Engineer: The target is an ATP-grasp domain-containing protein from Texcoconibacillus texcoconensis, possibly a single domain of it: MGYPSKMGNFSLMNNRKSLQPYLPTTASFNKNTMWNLMDQYSELIIKPSFSRWGENIYKLSHVSDEKYEIQNEDIVKTIEGKEETIEYFRKKIRYVPYIIQQHIPLAKINGRPFDIRVMVQRRKNSHLWVVTAMIAKVAGDGYIVTNLREGRTLLNVDDAIQQSSINIENINVLISEMNSVVLMGAEQLSKSFSLPRIFGFDIGIDLHGHIWIIEGNFGPALSHFSKLENKKMYHTIIKFLNE

The starting nanobody, numbered sequentially along its chain, is: QVQLVESGGGLVQPGGSLRLSCAASGSDFEANSMGWYRQAPGKQRELVAHIAPVGSTVYADSVKGRFTISRDNAKNTVYLQMNSLKPEDTAVYYCNERRWKRYPGGTSGGKVEDSWGQGTQVTVSS

Predicted starting complex, target first:
Amino acid sequence: MGYPSKMGNFSLMNNRKSLQPYLPTTASFNKNTMWNLMDQYSELIIKPSFSRWGENIYKLSHVSDEKYEIQNEDIVKTIEGKEETIEYFRKKIRYVPYIIQQHIPLAKINGRPFDIRVMVQRRKNSHLWVVTAMIAKVAGDGYIVTNLREGRTLLNVDDAIQQSSINIENINVLISEMNSVVLMGAEQLSKSFSLPRIFGFDIGIDLHGHIWIIEGNFGPALSHFSKLENKKMYHTIIKFLNE
Amino acid sequence: QVQLVESGGGLVQPGGSLRLSCAASGSDFEANSMGWYRQAPGKQRELVAHIAPVGSTVYADSVKGRFTISRDNAKNTVYLQMNSLKPEDTAVYYCNERRWKRYPGGTSGGKVEDSWGQGTQVTVSS
């Protein structure tokens, strides 16, 4: 397959030891991986390998004994029994490839989780990746994903971190470390994909300021930046696309 | 076990220069963020300079343009070049290594582990 998959992208990044602490534990979804990861974590994310708009993302939580909670968008369902739980996903997933990941408890603004889109680009005939833009995406009320447009809010990254539940000592250090992580991510992806000159990273930050790569996106949409009143980041993105 | 050993501190006149070094061992140095902090008597420890694995840097406003942090991954060493020193730069300077760790099970998220050197005294006095 010539089109990048979420599992493939995580595997490429996981080949670099320095990135491993920033990658949620990720595996191809099946019965064995679901129960193995449930033994390690109390909350998991199950999502399609090839989707890009936050559709069909499930949060699976262990509540007690053999009682499990499944959330898709803002709908929550409780299922009793291990066999019933895996059968729920078999019916929903059918033959579509999915991945299963450690759930990262993202920092929140007024109870709403957020992540950060970081744009990383290189100029024509250059191997030097540069962070060109970043924006915080705050999920709609009651949602577990930030990519759905319903109720979503965009904030400057500085403002989002200041308004959030993140316990940080220095916001500039956090941003510097986030930039380092996404630049390493771009370097890893480019070892297998030599033609791309732009990636969009979705970065999560947990309560303790720990940085997580949620996703590395090929061909990222520019609309988050083109719709801002301040066009500086958008113009920077366009400059790197043309040069 | 991580060890951080600072050197290069001392007494210098205002306007002078010093270069601090911090040699790291027992860690995957090039994967980690490094930093210099300082603490003057009666004050809280404050960030002076930070350098990420890819070389991105952050400086305290009070030292911008005068101090330069750099790293040599081959020698597992981080440096702080301090120029145009002022009496208010007088402090004990500490090397910091920051590591990110994934929790292996039971709890989502990760944790930050910090290692600190013993400190080296910098005194700027006329």

Analyst: All structures and effects on binding here are computed estimates, untested by experiment.

Engineer: The first mutant is A52V/R102P. In CDR2, A52 grazes target S176 and S180. In CDR3, R102 hydrogen-bonds to the backbone of target Q20 and L23 and rests against W212.

Analyst: It is predicted to bind much more weakly than the start, and no reliable pose emerges. Proline cannot supply arginine's hydrogen bonds and restricts the loop, though the bulkier valine may also contribute.

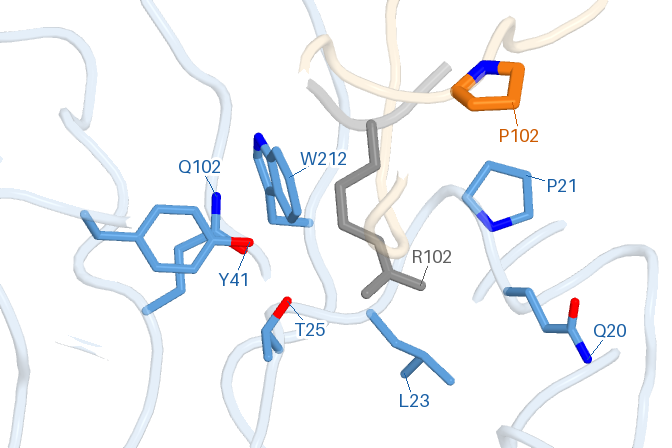
R102P beside target Q20, L23 and W212, with the old side chain gray, the new one orange and target residues blue. Throughout, dashed lines are the polar contacts of just the one model drawn; the text counts only contacts that most of the models share.

Engineer: What about V54E/G106S? V54 in CDR2 lies against target S180, L183 and M184, its backbone bonding to S180. G106 in CDR3 makes a backbone hydrogen bond with target Q40.

Analyst: Predicted affinity falls sharply, with no dependable pose. A charge probably suits that greasy helical patch poorly, and serine may restrict a turn that glycine allows. Either could be responsible.

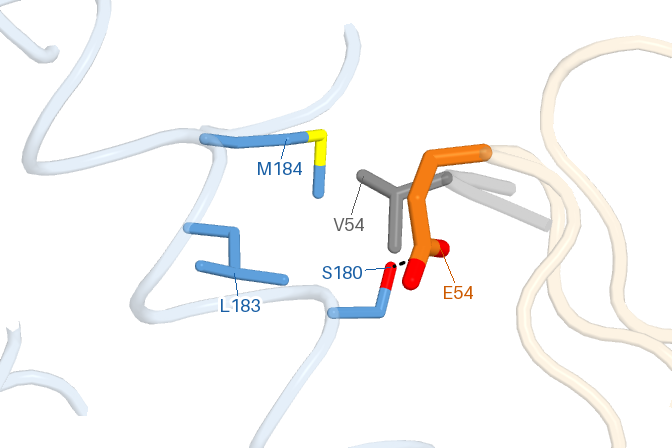
V54E with target S180, L183 and M184.

Engineer: And W100I? This CDR3 tryptophan hydrogen-bonds to target Y22 and E177 and contacts both, along with G209 and H210.

Analyst: The edit is predicted to be deleterious. Isoleucine touches target P21, Y22 and H210, but makes neither hydrogen bond. The indole's breadth and its NH donor probably both matter.

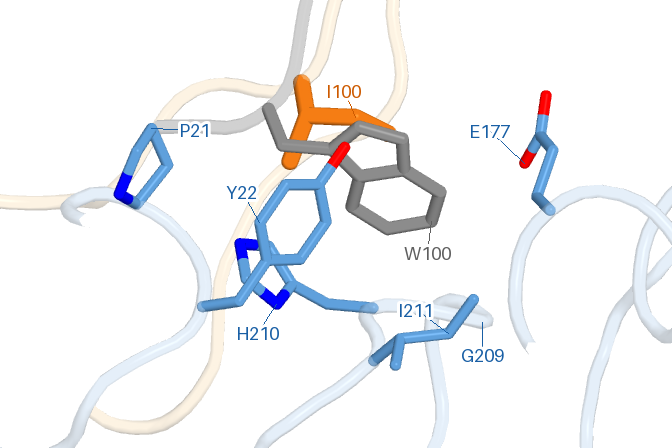
W100I with target P21, Y22, E177 and H210.

Engineer: Next is V112I, in CDR3, where valine only brushes target H208.

Analyst: This is expected to enhance affinity, and becomes the best design so far. Isoleucine settles against target G209 and H210, so its extra carbon seems to close a small gap.

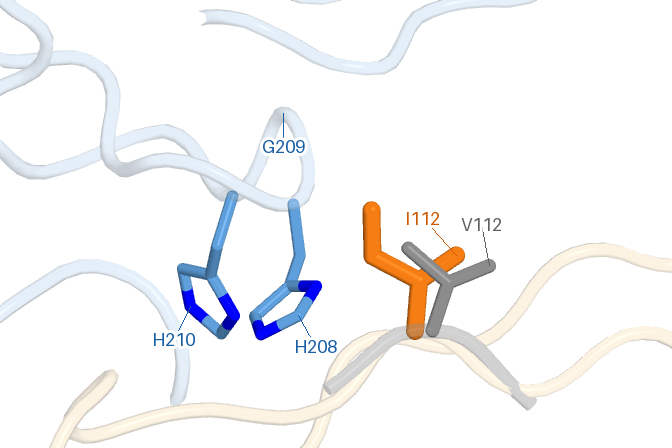
V112I with target H208, G209 and H210.

Engineer: From there, how does G110F/I112V fare? G110 in CDR3 skims target D206, H210 and W212, while I112 has the contacts you just described.

Analyst: It is predicted to bind far more weakly, without a trustworthy pose. V112 simply restores the starting residue, which did allow a pose, so phenylalanine is the likely problem. Its ring may not fit.

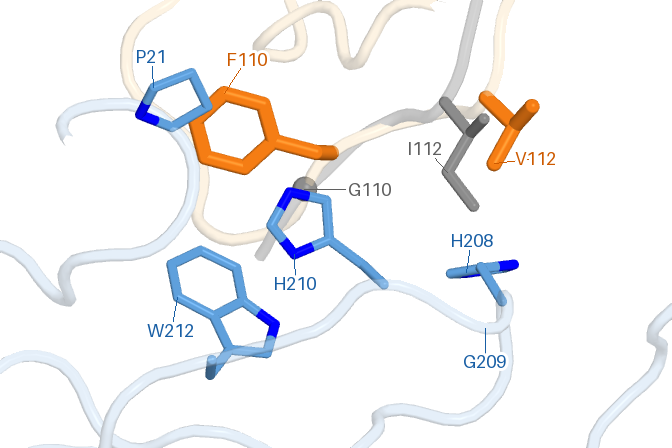
G110F/I112V with target H208, G209, H210 and W212.

Engineer: Consider R102F/I112L. R102 now bonds to the backbone of target L23 and leans on W212; I112 still meets target G209 and H210.

Analyst: Predicted affinity drops steeply, and the pose is again unresolved. Phenylalanine, like proline, cannot donate arginine's hydrogen bonds, but leucine's different branching could also hurt.

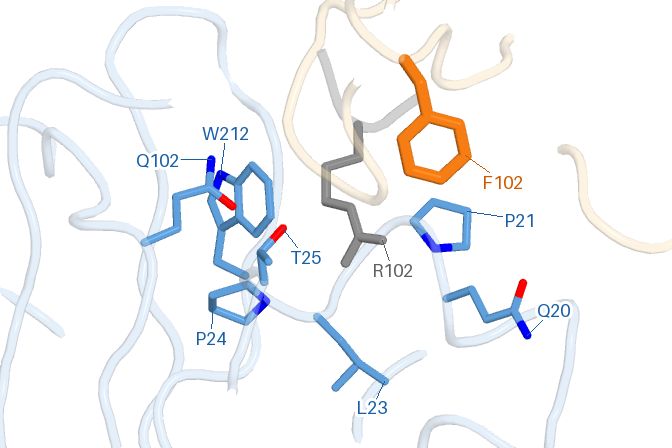
R102F with target Q20, L23 and W212.

Engineer: What happens with V58N/G110A? V58 in CDR2 touches target N172 and V173, and G110 still skims the surface by target H210 and W212.

Analyst: The pair is predicted to bind more tightly and is carried forward. N58 retains target V173, and A110 nestles against target H210 and W212, suggesting room for a methyl though not a ring. The pose also shifts. Binder E30 gains target K17 and a hydrogen bond to S18, and binder A31 moves from target S18 to P21. Binder S33 loses its bond to target E177, and binder H50 leaves target V173. Neither edit can be credited alone.

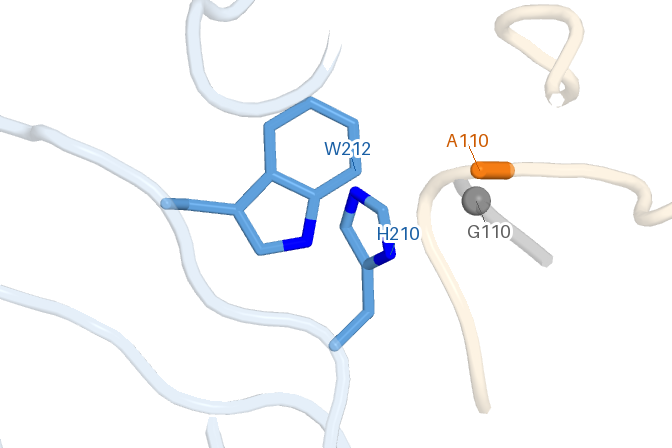
G110A with target H210 and W212.

Engineer: Then A31Y, replacing the CDR1 alanine that sits on target P21?

Analyst: That is expected to reduce affinity. Tyrosine reaches target K17, Q20 and P21, so the contacts don't explain the loss. Its bulk may be awkward against this helix.

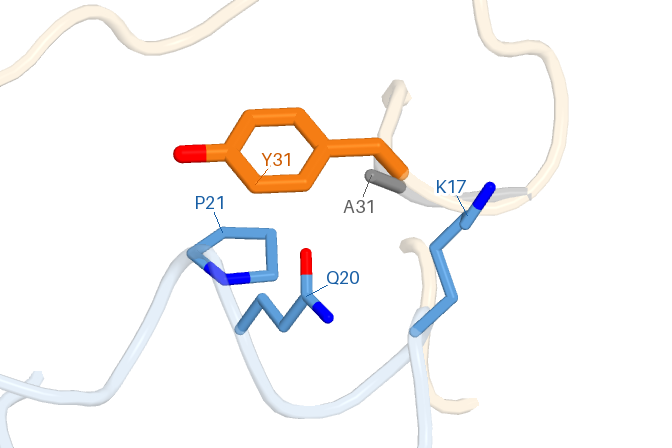
A31Y with target K17, Q20 and P21.

Engineer: Take S33A/Y103T. S33 in CDR1 now has no stable target contact, and Y103 in CDR3 lightly touches target Y41 and Q102.

Analyst: Predicted affinity rises, making this the best design so far. A33 has no stable contact either, and T103 merely grazes the same two residues, so the contacts leave the gain unexplained.

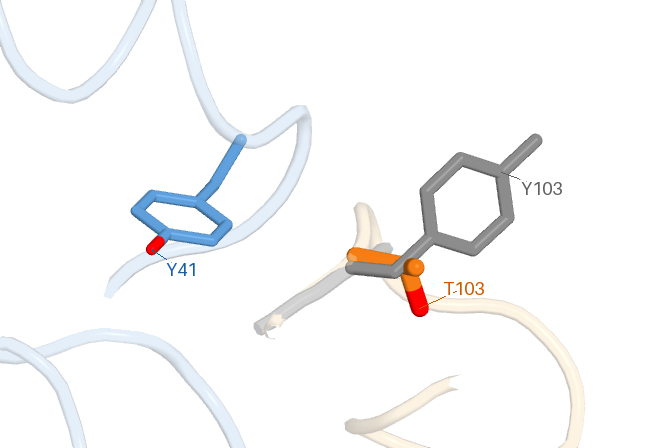
Y103T with target Y41.

Engineer: How about S108K? This CDR3 serine hydrogen-bonds to target D206 and lies against H208.

Analyst: The mutant is predicted to bind more weakly. Lysine finds no lasting partner. Binder R102 gains a bond to target T25, but binder T107 loses its packing on target L207, and binder G109 its backbone bonds to target Q102 and D206. The short hydroxyl side chain probably pins this stretch in a way that long, flexible lysine cannot, despite its complementary charge.

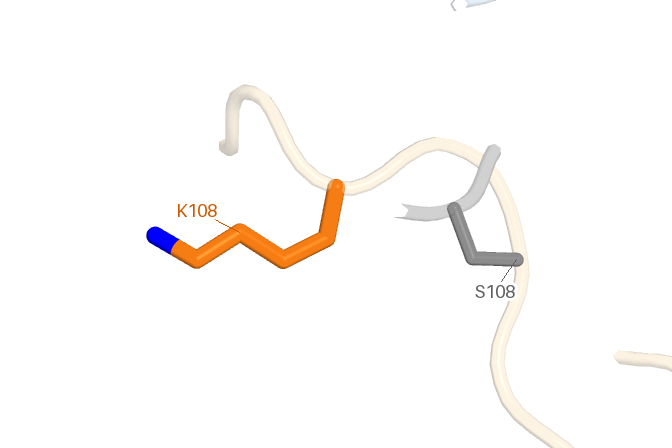
S108K, with the old binder laid onto the new pose and no target residue near enough to draw.

Engineer: Now W100E/T107L. In the current pose, W100 packs against and hydrogen-bonds to target H210. T107 in CDR3 rests on target L207, and their backbones share a hydrogen bond.

Analyst: These edits are predicted to be strongly deleterious. E100 touches target H210 without bonding, and L107 only brushes target Q40. Binder R102 loses its bond to target Q20 and contact with target Q102, while binder S108 releases target D206. The loop appears to loosen, through either edit or both.

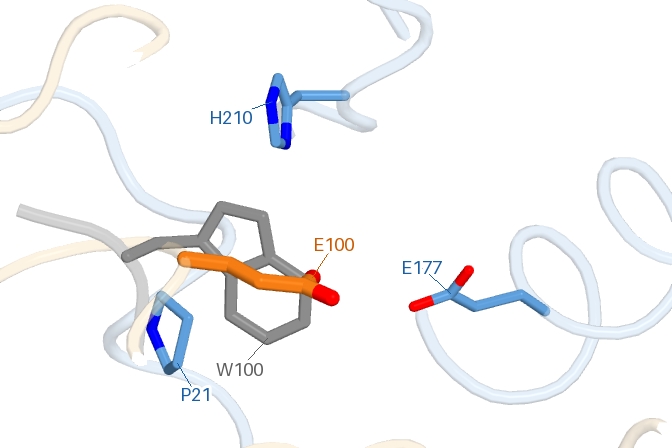
W100E with target P21, E177 and H210.

Engineer: And G105L, where the CDR3 glycine scarcely reaches target P105?

Analyst: It is predicted to be neutral and is not kept. Leucine makes equally little contact, although binder T107 gains a hydrogen bond to target H208. The side chain probably faces mostly solvent.

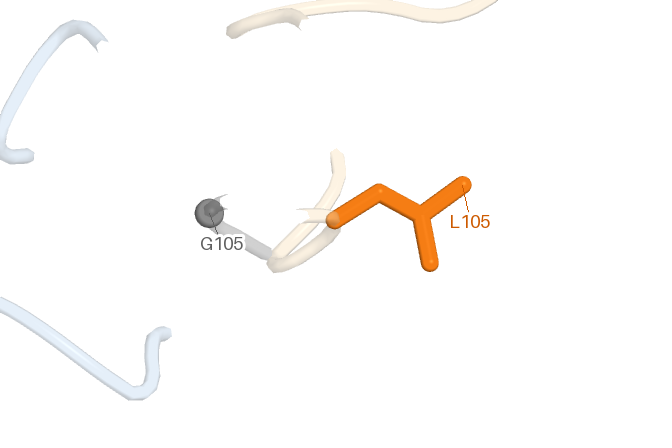
G105L, with no target residue near enough to draw.

Engineer: What of S56D/N58W in CDR2? S56 contacts target E177, and N58 contacts target V173.

Analyst: They are expected to reduce affinity greatly. D56 hydrogen-bonds to target S176 and S180 and still meets E177, while W58 stays on target V173. However, binder T107 loses its packing on target L207, and binder S108 loses target D206 and H208. Repulsion from target E177 or tryptophan's bulk may tilt the nanobody, weakening the CDR3 grip.

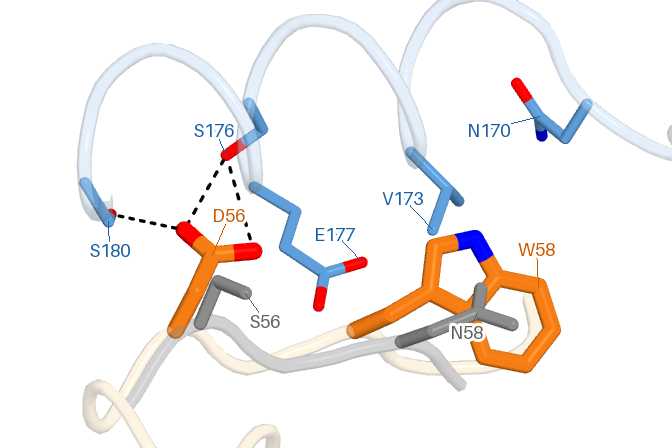
S56D/N58W with target V173, S176, E177 and S180.

Engineer: How does T107F/G109Y do? T107 holds target L207, and the backbone of G109 bonds to target Q102 and D206.

Analyst: Predicted affinity falls. F107 just grazes target S42, and Y109 lies on target H208, with the old backbone bonds gone. Binder S108 also loses target D206 and H208. Elsewhere, binder W100 reaches target P21, binder G105 bonds to target Q40, and binder R102 trades packing for a hydrogen bond with target Q102. One or both rings probably displace the loop.

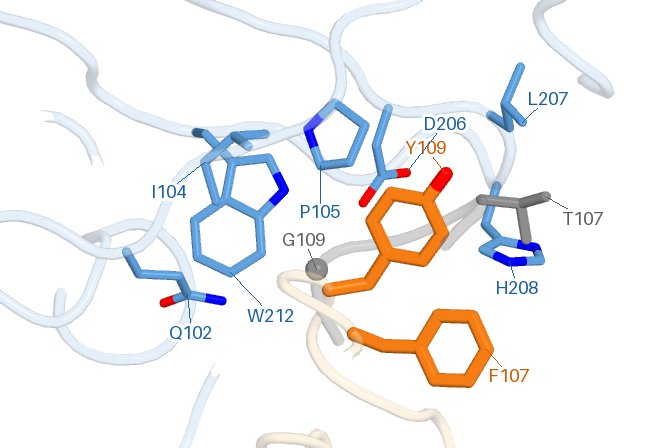
T107F/G109Y with target Q102, D206, L207 and H208.

Engineer: Which design comes out best overall?

Analyst: The one carrying S33A/V58N/Y103T/G110A/V112I. It has a confidently modelled interface and is predicted to bind much more tightly than the start. Its sequence is: QVQLVESGGGLVQPGGSLRLSCAASGSDFEANAMGWYRQAPGKQRELVAHIAPVGSTNYADSVKGRFTISRDNAKNTVYLQMNSLKPEDTAVYYCNERRWKRTPGGTSGAKIEDSWGQGTQVTVSS

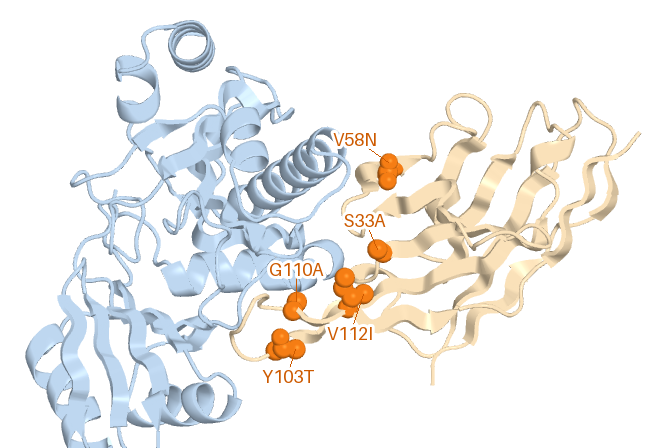
The final complex, with the target pale blue, the binder pale orange and side chains that differ from the start as orange spheres.

Engineer: So what does this target want from a binder?

Analyst: The predictions favor a closely fitted CDR3. That means tryptophan at 100 against target H210, arginine at 102 bonding to the backbone of target Q20 and L23, and compact T107, S108 and G109 along target D206 to H208. Alanine fits at 110 beside target W212, and isoleucine is favored over valine at 112.

Outside CDR3, the modelled interface pairs binder D28 with target K17 in a salt bridge, and binder E30 and P53 hydrogen-bond to target S18. Position 31 suits a small side chain, and hydrophobic V54 meets target Y22, V181 and M184.

The predictions disfavor lysine at 108, tyrosine at 31 and phenylalanine at 110. Paired edits also caution against bulk at 58, 107 or 109, acids at 54, 56 or 100, and replacing R102. New contacts elsewhere do not appear to compensate for losing the hydrogen bonds to target D206.